Client: How does an antibody grip exposed strands where greasy side chains lie among polar and charged ones? That is the problem posed by the DRBM domain of Anaplasma marginale ribonuclease 3.

The target is: DPKTALQEWVQGRGWAMPLYKLVSKSGPEHKPVFAVEVSIQEHGNVLGTGSSKKLAEQEAAKLMLKKITE

The starting Fv is: VH: EVKLVESGGDLVKPGGSLKLSCAASGFTFSDYDMSWVRQTPDKRLEWVATIRYNGNDKYYPDSVKGRFTISRDNAKNTLYLQIDSLKSEDTAIYFCARAEVLPSFDYWGQGTSVTVSS VL: DIVMTQSPATLSVTPGDRVSLSCRASQTVSLILHWYQQKSHESPRLLIKFAQQLESGIPSRFSGSGSGSDFTLSINSVEPEDVGVYYCQNAYGSTPTFGGGTKLEIK

Here is the predicted structure of the unmutated complex.
Amino acid sequence: DPKTALQEWVQGRGWAMPLYKLVSKSGPEHKPVFAVEVSIQEHGNVLGTGSSKKLAEQEAAKLMLKKITE
Amino acid sequence: EVKLVESGGDLVKPGGSLKLSCAASGFTFSDYDMSWVRQTPDKRLEWVATIRYNGNDKYYPDSVKGRFTISRDNAKNTLYLQIDSLKSEDTAIYFCARAEVLPSFDYWGQGTSVTVSS
Amino acid sequence: DIVMTQSPATLSVTPGDRVSLSCRASQTVSLILHWYQQKSHESPRLLIKFAQQLESGIPSRFSGSGSGSDFTLSINSVEPEDVGVYYCQNAYGSTPTFGGGTKLEIK
């Protein structure tokens, strides 16, 4: 689970906990699109999208992990 | 394969009217917001209209509000732009574009050319 | 409306060069910034969404960075096929707006 992996990664380094913010929900009710921002103080932010808030959060966490481990 | 094909561009006189069409295929048209974006002769891009996936909400910049009307027919997978009271500054290539959330325009047609000249 | 200012207007480079294209917004747009490439006689192509996310099929030599009001598109080793005009576009406000473009040429 990318959210758990991100949390463990930042905790292992003493960084601030990731914060998730829903930015947008759009599309038809049977096929919604959610956009979620994840931010880590002093280490940046990314947006993820998905068909549910949970899936958008997971995508945001995955993208953040990719960004900070590069 | 997502495909968007515009038609209906023409040479028109100031004050005239024109209706543009965009035939969509390769995706579930009724799931997506759709937009028109134009490119003027100086190569600048300008968003000119968006219509929500179900046709219920329409948005325009002030520069075209009141003169442009976007519409869609989800049964025919077709997007339209009615352009009234044409001005010389409306001369442009008009692109049909598929809009994603917080709109990025991920697929564009080839464009249809509108020239407003006396 | 949010004004997007791109610089430089034209960039002449040699294949293999690292280049950076600048986009500045007149007010914060958070991460709601997208980049497009338009080659001669073609329609625009989405390259990067949300400032830093490469679209599928876009070569990894392209990257985006920035948040708030200052954004950069980078090409770490320019290829001849990268010739074209690059546009940034905000979608933070109610009106999506585009920058004036940066033309990339091969010298």
């Amino acid at each position: 689970d990318p959210k758990t992996a991100l949390q463990e990664w930042v905790q292992g380094r003493g960084w601030a906990m990731p914060l998730y913010k829903l930015v947008s929900k759009s599309g038809p009710e049977h096929k919604p699109v959610f956009a979620v921002e994840v931010s880590i103080q002093e280490h940046g932010n990314v947006l993820g999208t998905g068909s549910s808030k949970k899936l958008a959060e997971q995508e945001a966490a995955k993208l953040m992990l990719k960004k900070i481990t590069e | 394969e997502v495909k968007l094909v515009e038609s209906g561009g023409d040479l028109v006189k100031p004050g005239g009217s024109l209706k543009l069409s965009c035939a969509a295929s390769g995706f579930t048209f009724s799931d997506y917001d759709m937009s028109w974006v134009r490119q003027t002769p100086d190569k600048r891009l300008e968003w000119v209209a968006t219509i929500r996936y179900n046709g219920n909400d329409k948005y325009y910049p002030d520069s075209v509000k009141g003169r442009f009307t976007i519409s869609r027919d989800n049964a025919k997978n077709t997007l339209y732009l009615q352009i009234d009271s044409l001005k010389s500054e409306d001369t442009a290539i008009y692109f049909c574009a598929r809009a994603e959330v917080l709109p990025s325009f991920d697929y564009w047609g080839q464009g249809t050319s509108v020239t407003v000249s006396s | 409306d949010i004004v997007m200012t791109q610089s430089p207007a034209t960039l002449s480079v040699t294949p293999g060069d690292r280049v950076s294209l600048s986009c500045r917004a007149s007010q914060t747009v958070s991460l709601i910034l997208h980049w497009y490439q338009q080659k001669s006689h073609e329609s625009p192509r989405l390259l990067i969404k949300f400032a830093q996310q490469l679209e599928s099929g876009i070569p990894s030599r392209f990257s985006g960075s920035g948040s708030g009001s200052d954004f950069t598109l980078s090409i770490n080793s320019v290829e001849p096929e990268d010739v074209g005009v690059y546009y940034c576009q905000n979608a933070y406000g109610s009106t999506p707006t585009f920058g004036g473009g940066t033309k990339l040429e091969i010298k």

Consultant: It has to cover nonpolar surface without leaving polar groups buried and unpaired. Every structure and outcome here is a computed prediction, untested by experiment. With each chain numbered sequentially, light-chain L31 and F50 meet the target around L47, while light-chain Q52 and Q53 hydrogen-bond to that strand's backbone. Heavy-chain V101 and L102 touch target V33 and S24, and heavy-chain D31 and Y53 reach the target loop from G27 to K31.

Client: What does light-chain L31F do?

Consultant: It scores far below the start. The leucine lies against target N45, V46 and L47; with phenylalanine, no reliable pose emerges. The rigid ring may fit that stretch poorly.

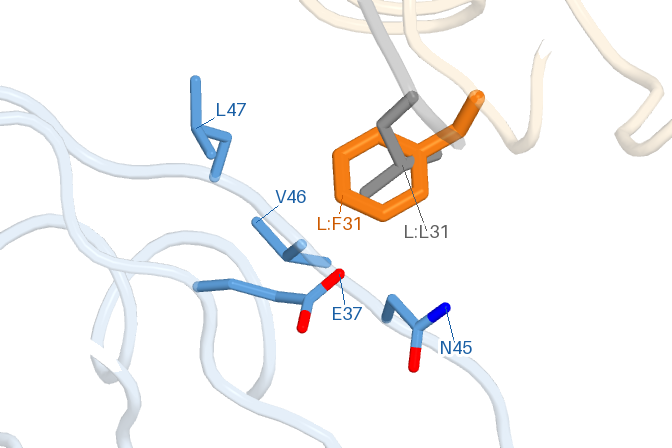
Light-chain L31F is shown beside target E37, N45, V46 and L47, with the old side chain gray, the new one orange and target residues blue. Each close-up shows one of several predicted models, with close polar atoms joined by dashes; only those that persist from model to model count as bonds in the text.

Client: And light-chain L31E with F50N?

Consultant: Predicted affinity decreases sharply. The original pair covers target N45, V46, L47 and T49, whereas the new complex cannot be placed with confidence. Polar replacements probably suit this greasy patch badly, though neither can be blamed alone.

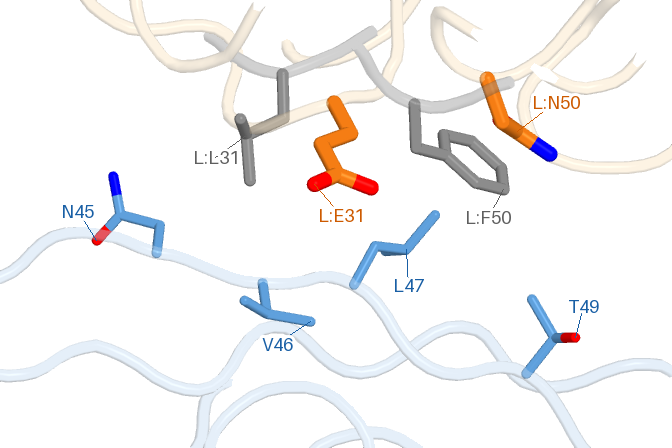
Light-chain L31E and F50N appear with target N45, V46, L47 and T49.

Client: What about heavy-chain Y53D?

Consultant: It scores above the start and becomes the best design so far. Tyrosine rests on target G27 and P28; aspartate instead forms a salt bridge with target K31, and heavy-chain V101 gains contact with target T49. Pairing opposite charges plausibly outweighs the lost packing.

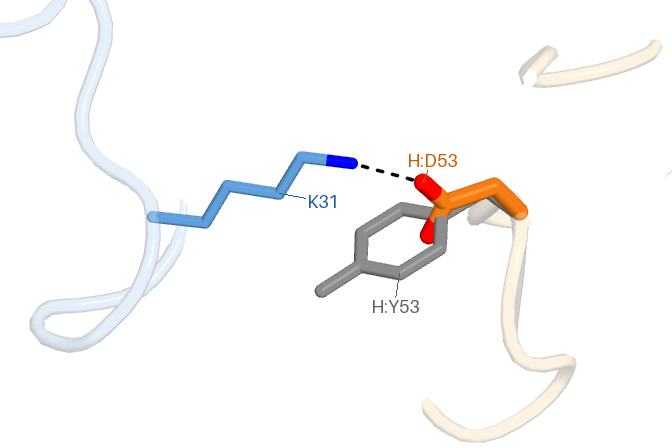
Heavy-chain Y53D is shown with target K31, the old binder laid onto the new pose.

Client: Suppose we add heavy-chain N54D and light-chain L31A.

Consultant: That scores far below the best design so far. Heavy-chain N54 only grazes target H30, while light-chain L31 now touches target E37 as well as N45 through L47. After both substitutions the pose is uncertain. Shrinking the leucine seems the likelier cause, but it is not isolated.

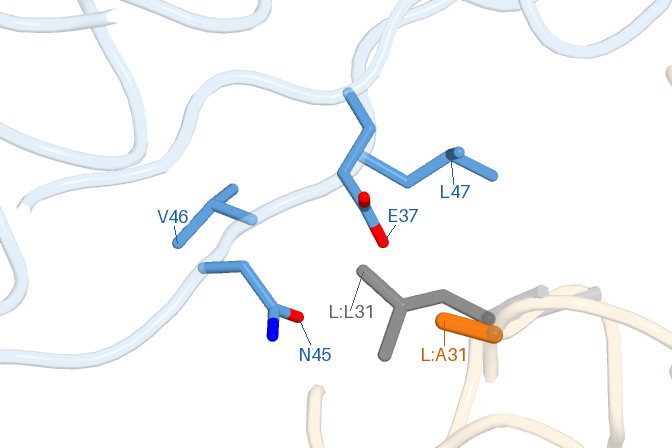
Light-chain L31A appears beside target E37, N45, V46 and L47.

Client: How does light-chain I32K fare?

Consultant: There is a large decrease in predicted affinity. This CDR-L1 isoleucine leans on target L47, and lysine leaves no dependable pose. Putting a charge against a leucine is probably costly.

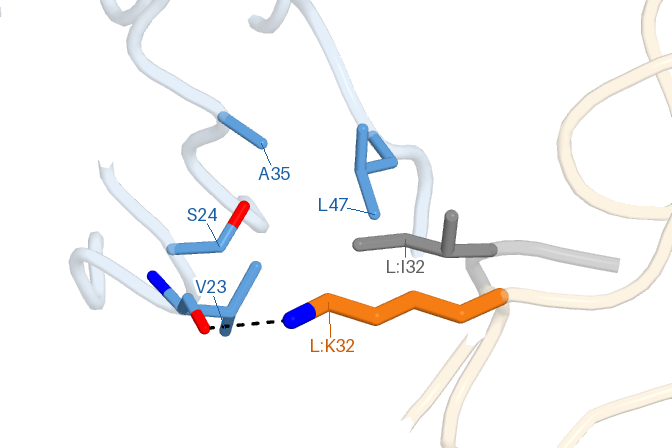
Light-chain I32K is drawn with target V23, S24, A35 and L47.

Client: What happens with heavy-chain R52K and light-chain P96A?

Consultant: The design scores about the same, so neither is kept. Arginine touches target P28 but sits near the like-charged target K31. Lysine merely brushes P28, while heavy-chain D57 gains contact with it and a hydrogen bond to target H30, perhaps compensating. Light-chain position 96 has no consistent target contact either way.

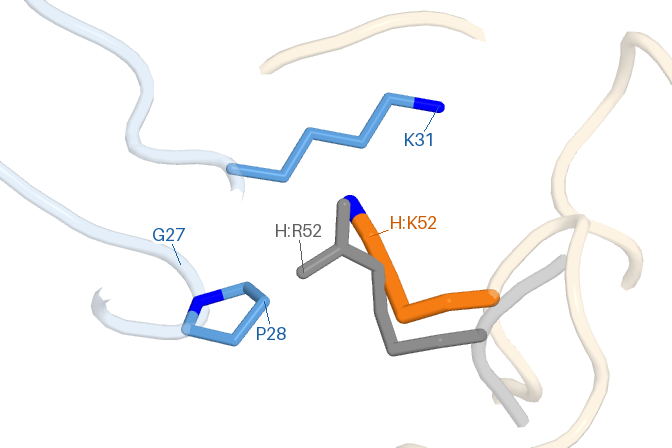
Heavy-chain R52K is shown near target G27, P28 and K31.

Client: And methionines, through light-chain F50M and Q52M?

Consultant: Predicted affinity decreases greatly. In CDR-L2, F50 covers target L47 and T49, and Q52 hydrogen-bonds to target K67 and the backbone of target N45. The methionines give no trustworthy pose. They offer neither a flat ring nor an amide, and either loss could matter.

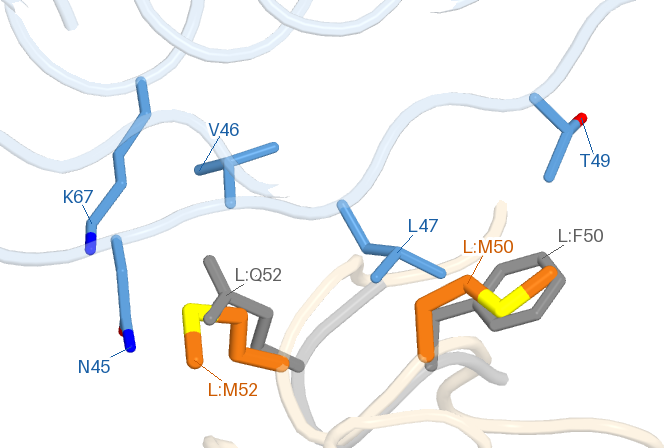
Light-chain F50M and Q52M appear with target N45, V46, L47, T49 and K67.

Client: What does heavy-chain L102N do in CDR-H3?

Consultant: It scores far below the best design so far. Leucine's packing against target V33 gives way to a hydrogen bond with target S24. Light-chain S30 and I32 also lose their contacts with target V23 and L47. The new bond apparently cannot repay that packing, even with heavy-chain R52 no longer close to the like-charged target K31.

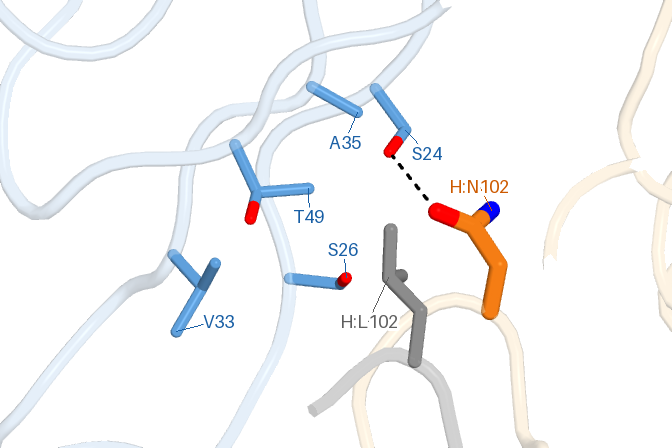
Heavy-chain L102N is drawn among target S24, S26, V33, A35 and T49.

Client: What if heavy-chain D53Y restores the tyrosine, alongside heavy-chain V101I?

Consultant: Predicted affinity increases, making this the best design so far. Valine touches target V33 and T49; in a shifted pose, isoleucine spans target S24 through S26 and V33 through A35. Tyrosine gives up the salt bridge and returns to target G27 and P28. Heavy-chain D31 regains a hydrogen bond to target H30, and heavy-chain L102 moves from target V33 to S24.

This design differs from the start only by V101I, so that substitution earns the gain over the start. Its extra carbon probably helps it bridge the two strands.

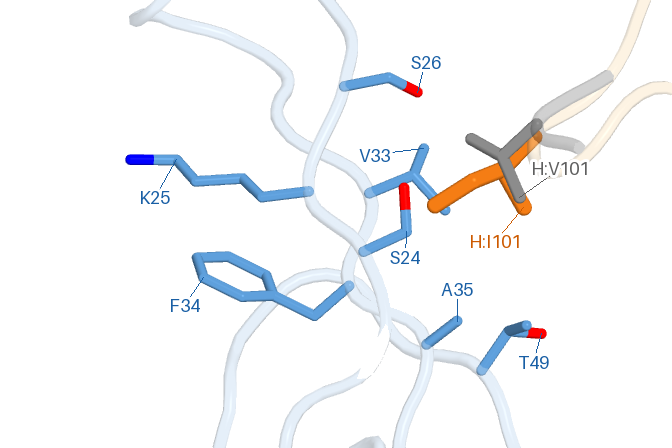
Heavy-chain V101I is shown with target S24 through S26, V33 through A35 and T49, the old binder laid onto the new pose.

Client: Building on that, what about light-chain G93D?

Consultant: Predicted affinity is essentially unchanged, and glycine stays. Neither residue holds a contact with the target, so this CDR-L3 charge seems to have nothing to engage.

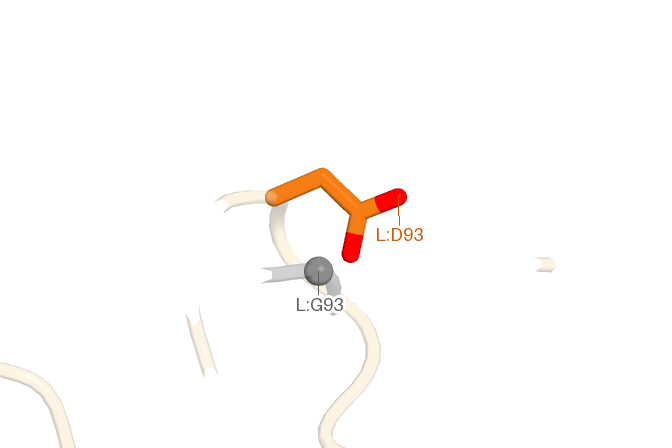
Light-chain G93D is shown with no target residue close enough to draw.

Client: How about light-chain F50L with Q52D?

Consultant: The pair scores far below the best design so far. Beforehand, the ring lies on target L47 and T49 and the glutamine bonds to the backbone of target N45; afterward, the binder has no convincing placement. Leucine may cover less surface, and aspartate cannot donate a hydrogen bond, but their effects are not separated.

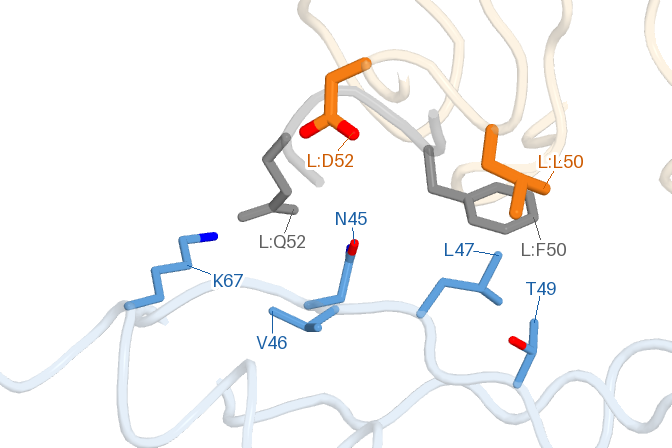
Light-chain F50L and Q52D appear beside target N45, V46, L47, T49 and K67.

Client: And light-chain Q53N?

Consultant: This scores above the best design so far and is carried forward. Both amides hydrogen-bond to the backbone of target L47, but asparagine drops glutamine's contact with target L63. A shorter side chain may be cheaper to hold still, though the contacts alone do not explain the gain.

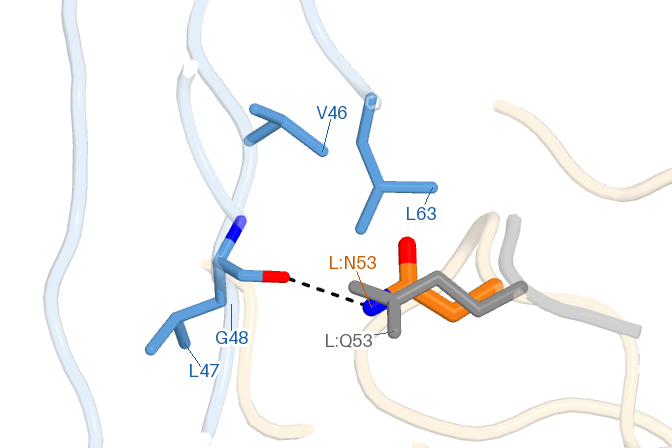
Light-chain Q53N is drawn with target V46, L47, G48 and L63.

Client: What comes of heavy-chain I101Y?

Consultant: Predicted affinity decreases steeply. Isoleucine's broad contact across two strands narrows to target V33 and T49, with a hydrogen bond to the latter. Light-chain S67 gains a bond to target N45, but heavy-chain D31 and Y53 lose contact with target P28 and G27, respectively. The ring is probably too large for isoleucine's place.

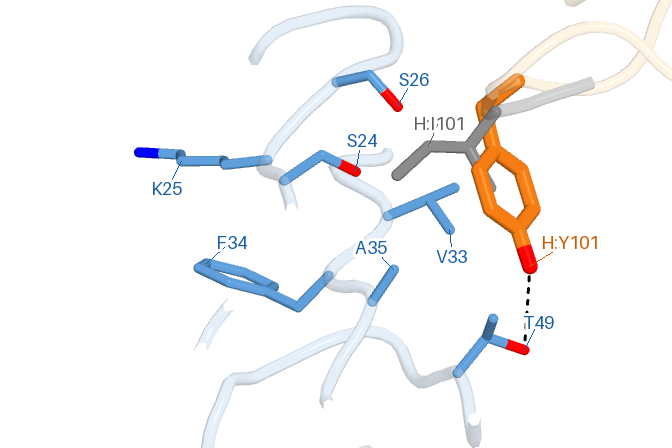
Heavy-chain I101Y appears with target S24 through S26, V33 through A35 and T49.

Client: What about light-chain A91G?

Consultant: It scores roughly level, so alanine remains. Neither residue steadily touches the target, which may be why the methyl group makes little difference.

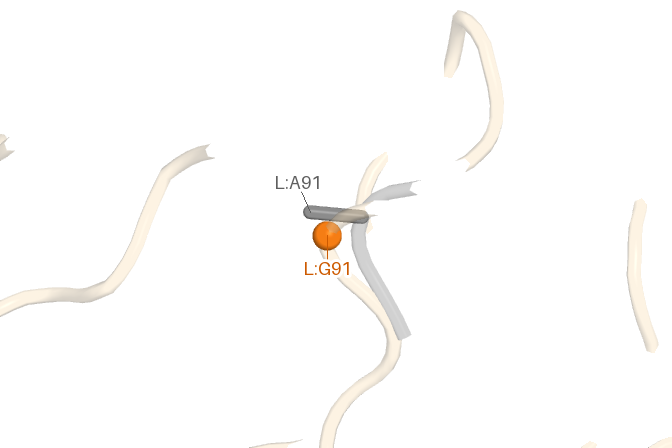
Light-chain A91G is shown with no target residue near enough to include.

Client: How does light-chain L31Q fare?

Consultant: It scores far below the best design so far. Leucine covers target N45, V46 and L47; glutamine keeps the N45 contact and hydrogen-bonds to the V46 backbone. Light-chain Q52 also loses a bond to target K67. Together with the other substitutions here, this suggests the position needs both leucine's shape and its nonpolar character.

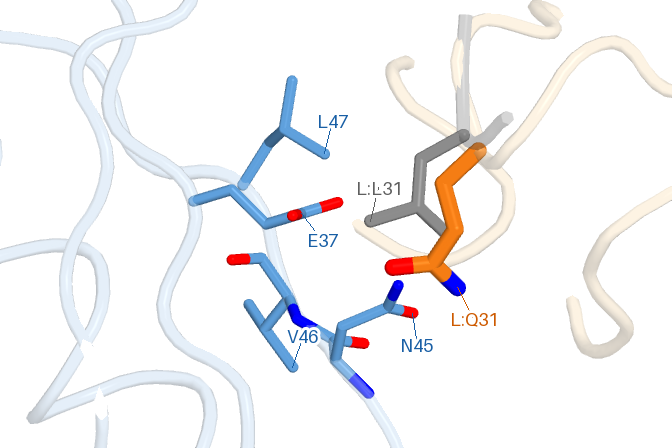
Light-chain L31Q is drawn beside target E37, N45, V46 and L47.

Client: Which design is best overall?

Consultant: The one carrying heavy-chain V101I and light-chain Q53N. It scores far above the start, and its interface is predicted with confidence.

Its sequence is: VH: EVKLVESGGDLVKPGGSLKLSCAASGFTFSDYDMSWVRQTPDKRLEWVATIRYNGNDKYYPDSVKGRFTISRDNAKNTLYLQIDSLKSEDTAIYFCARAEILPSFDYWGQGTSVTVSS VL: DIVMTQSPATLSVTPGDRVSLSCRASQTVSLILHWYQQKSHESPRLLIKFAQNLESGIPSRFSGSGSGSDFTLSINSVEPEDVGVYYCQNAYGSTPTFGGGTKLEIK

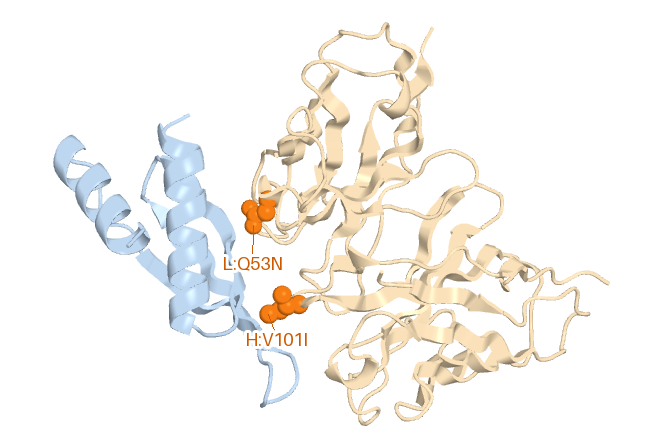
The whole final complex shows the target in pale blue and the binder in pale orange, with heavy-chain I101 and light-chain N53 side chains as orange spheres.

Client: So what does this target want from a binder?

Consultant: The predictions favor well-fitted nonpolar side chains on its strands: isoleucine at heavy-chain 101 across target S24 through S26 and V33 through A35, leucine at heavy-chain 102, and light-chain L31 and I32 around target L47. An aromatic ring at light-chain 50 and a hydrogen-bonding glutamine at light-chain 52 also appear useful, though they change only in pairs. At light-chain 53, the shorter amide is preferred for bonding to the target backbone. On the target loop, heavy-chain D31 supplies a hydrogen bond, and heavy-chain 53 accepts either tyrosine for packing or aspartate for a salt bridge.

They disfavor large rings at light-chain 31 and heavy-chain 101, and polar or charged replacements for the nonpolar contacts, even where a new hydrogen bond forms.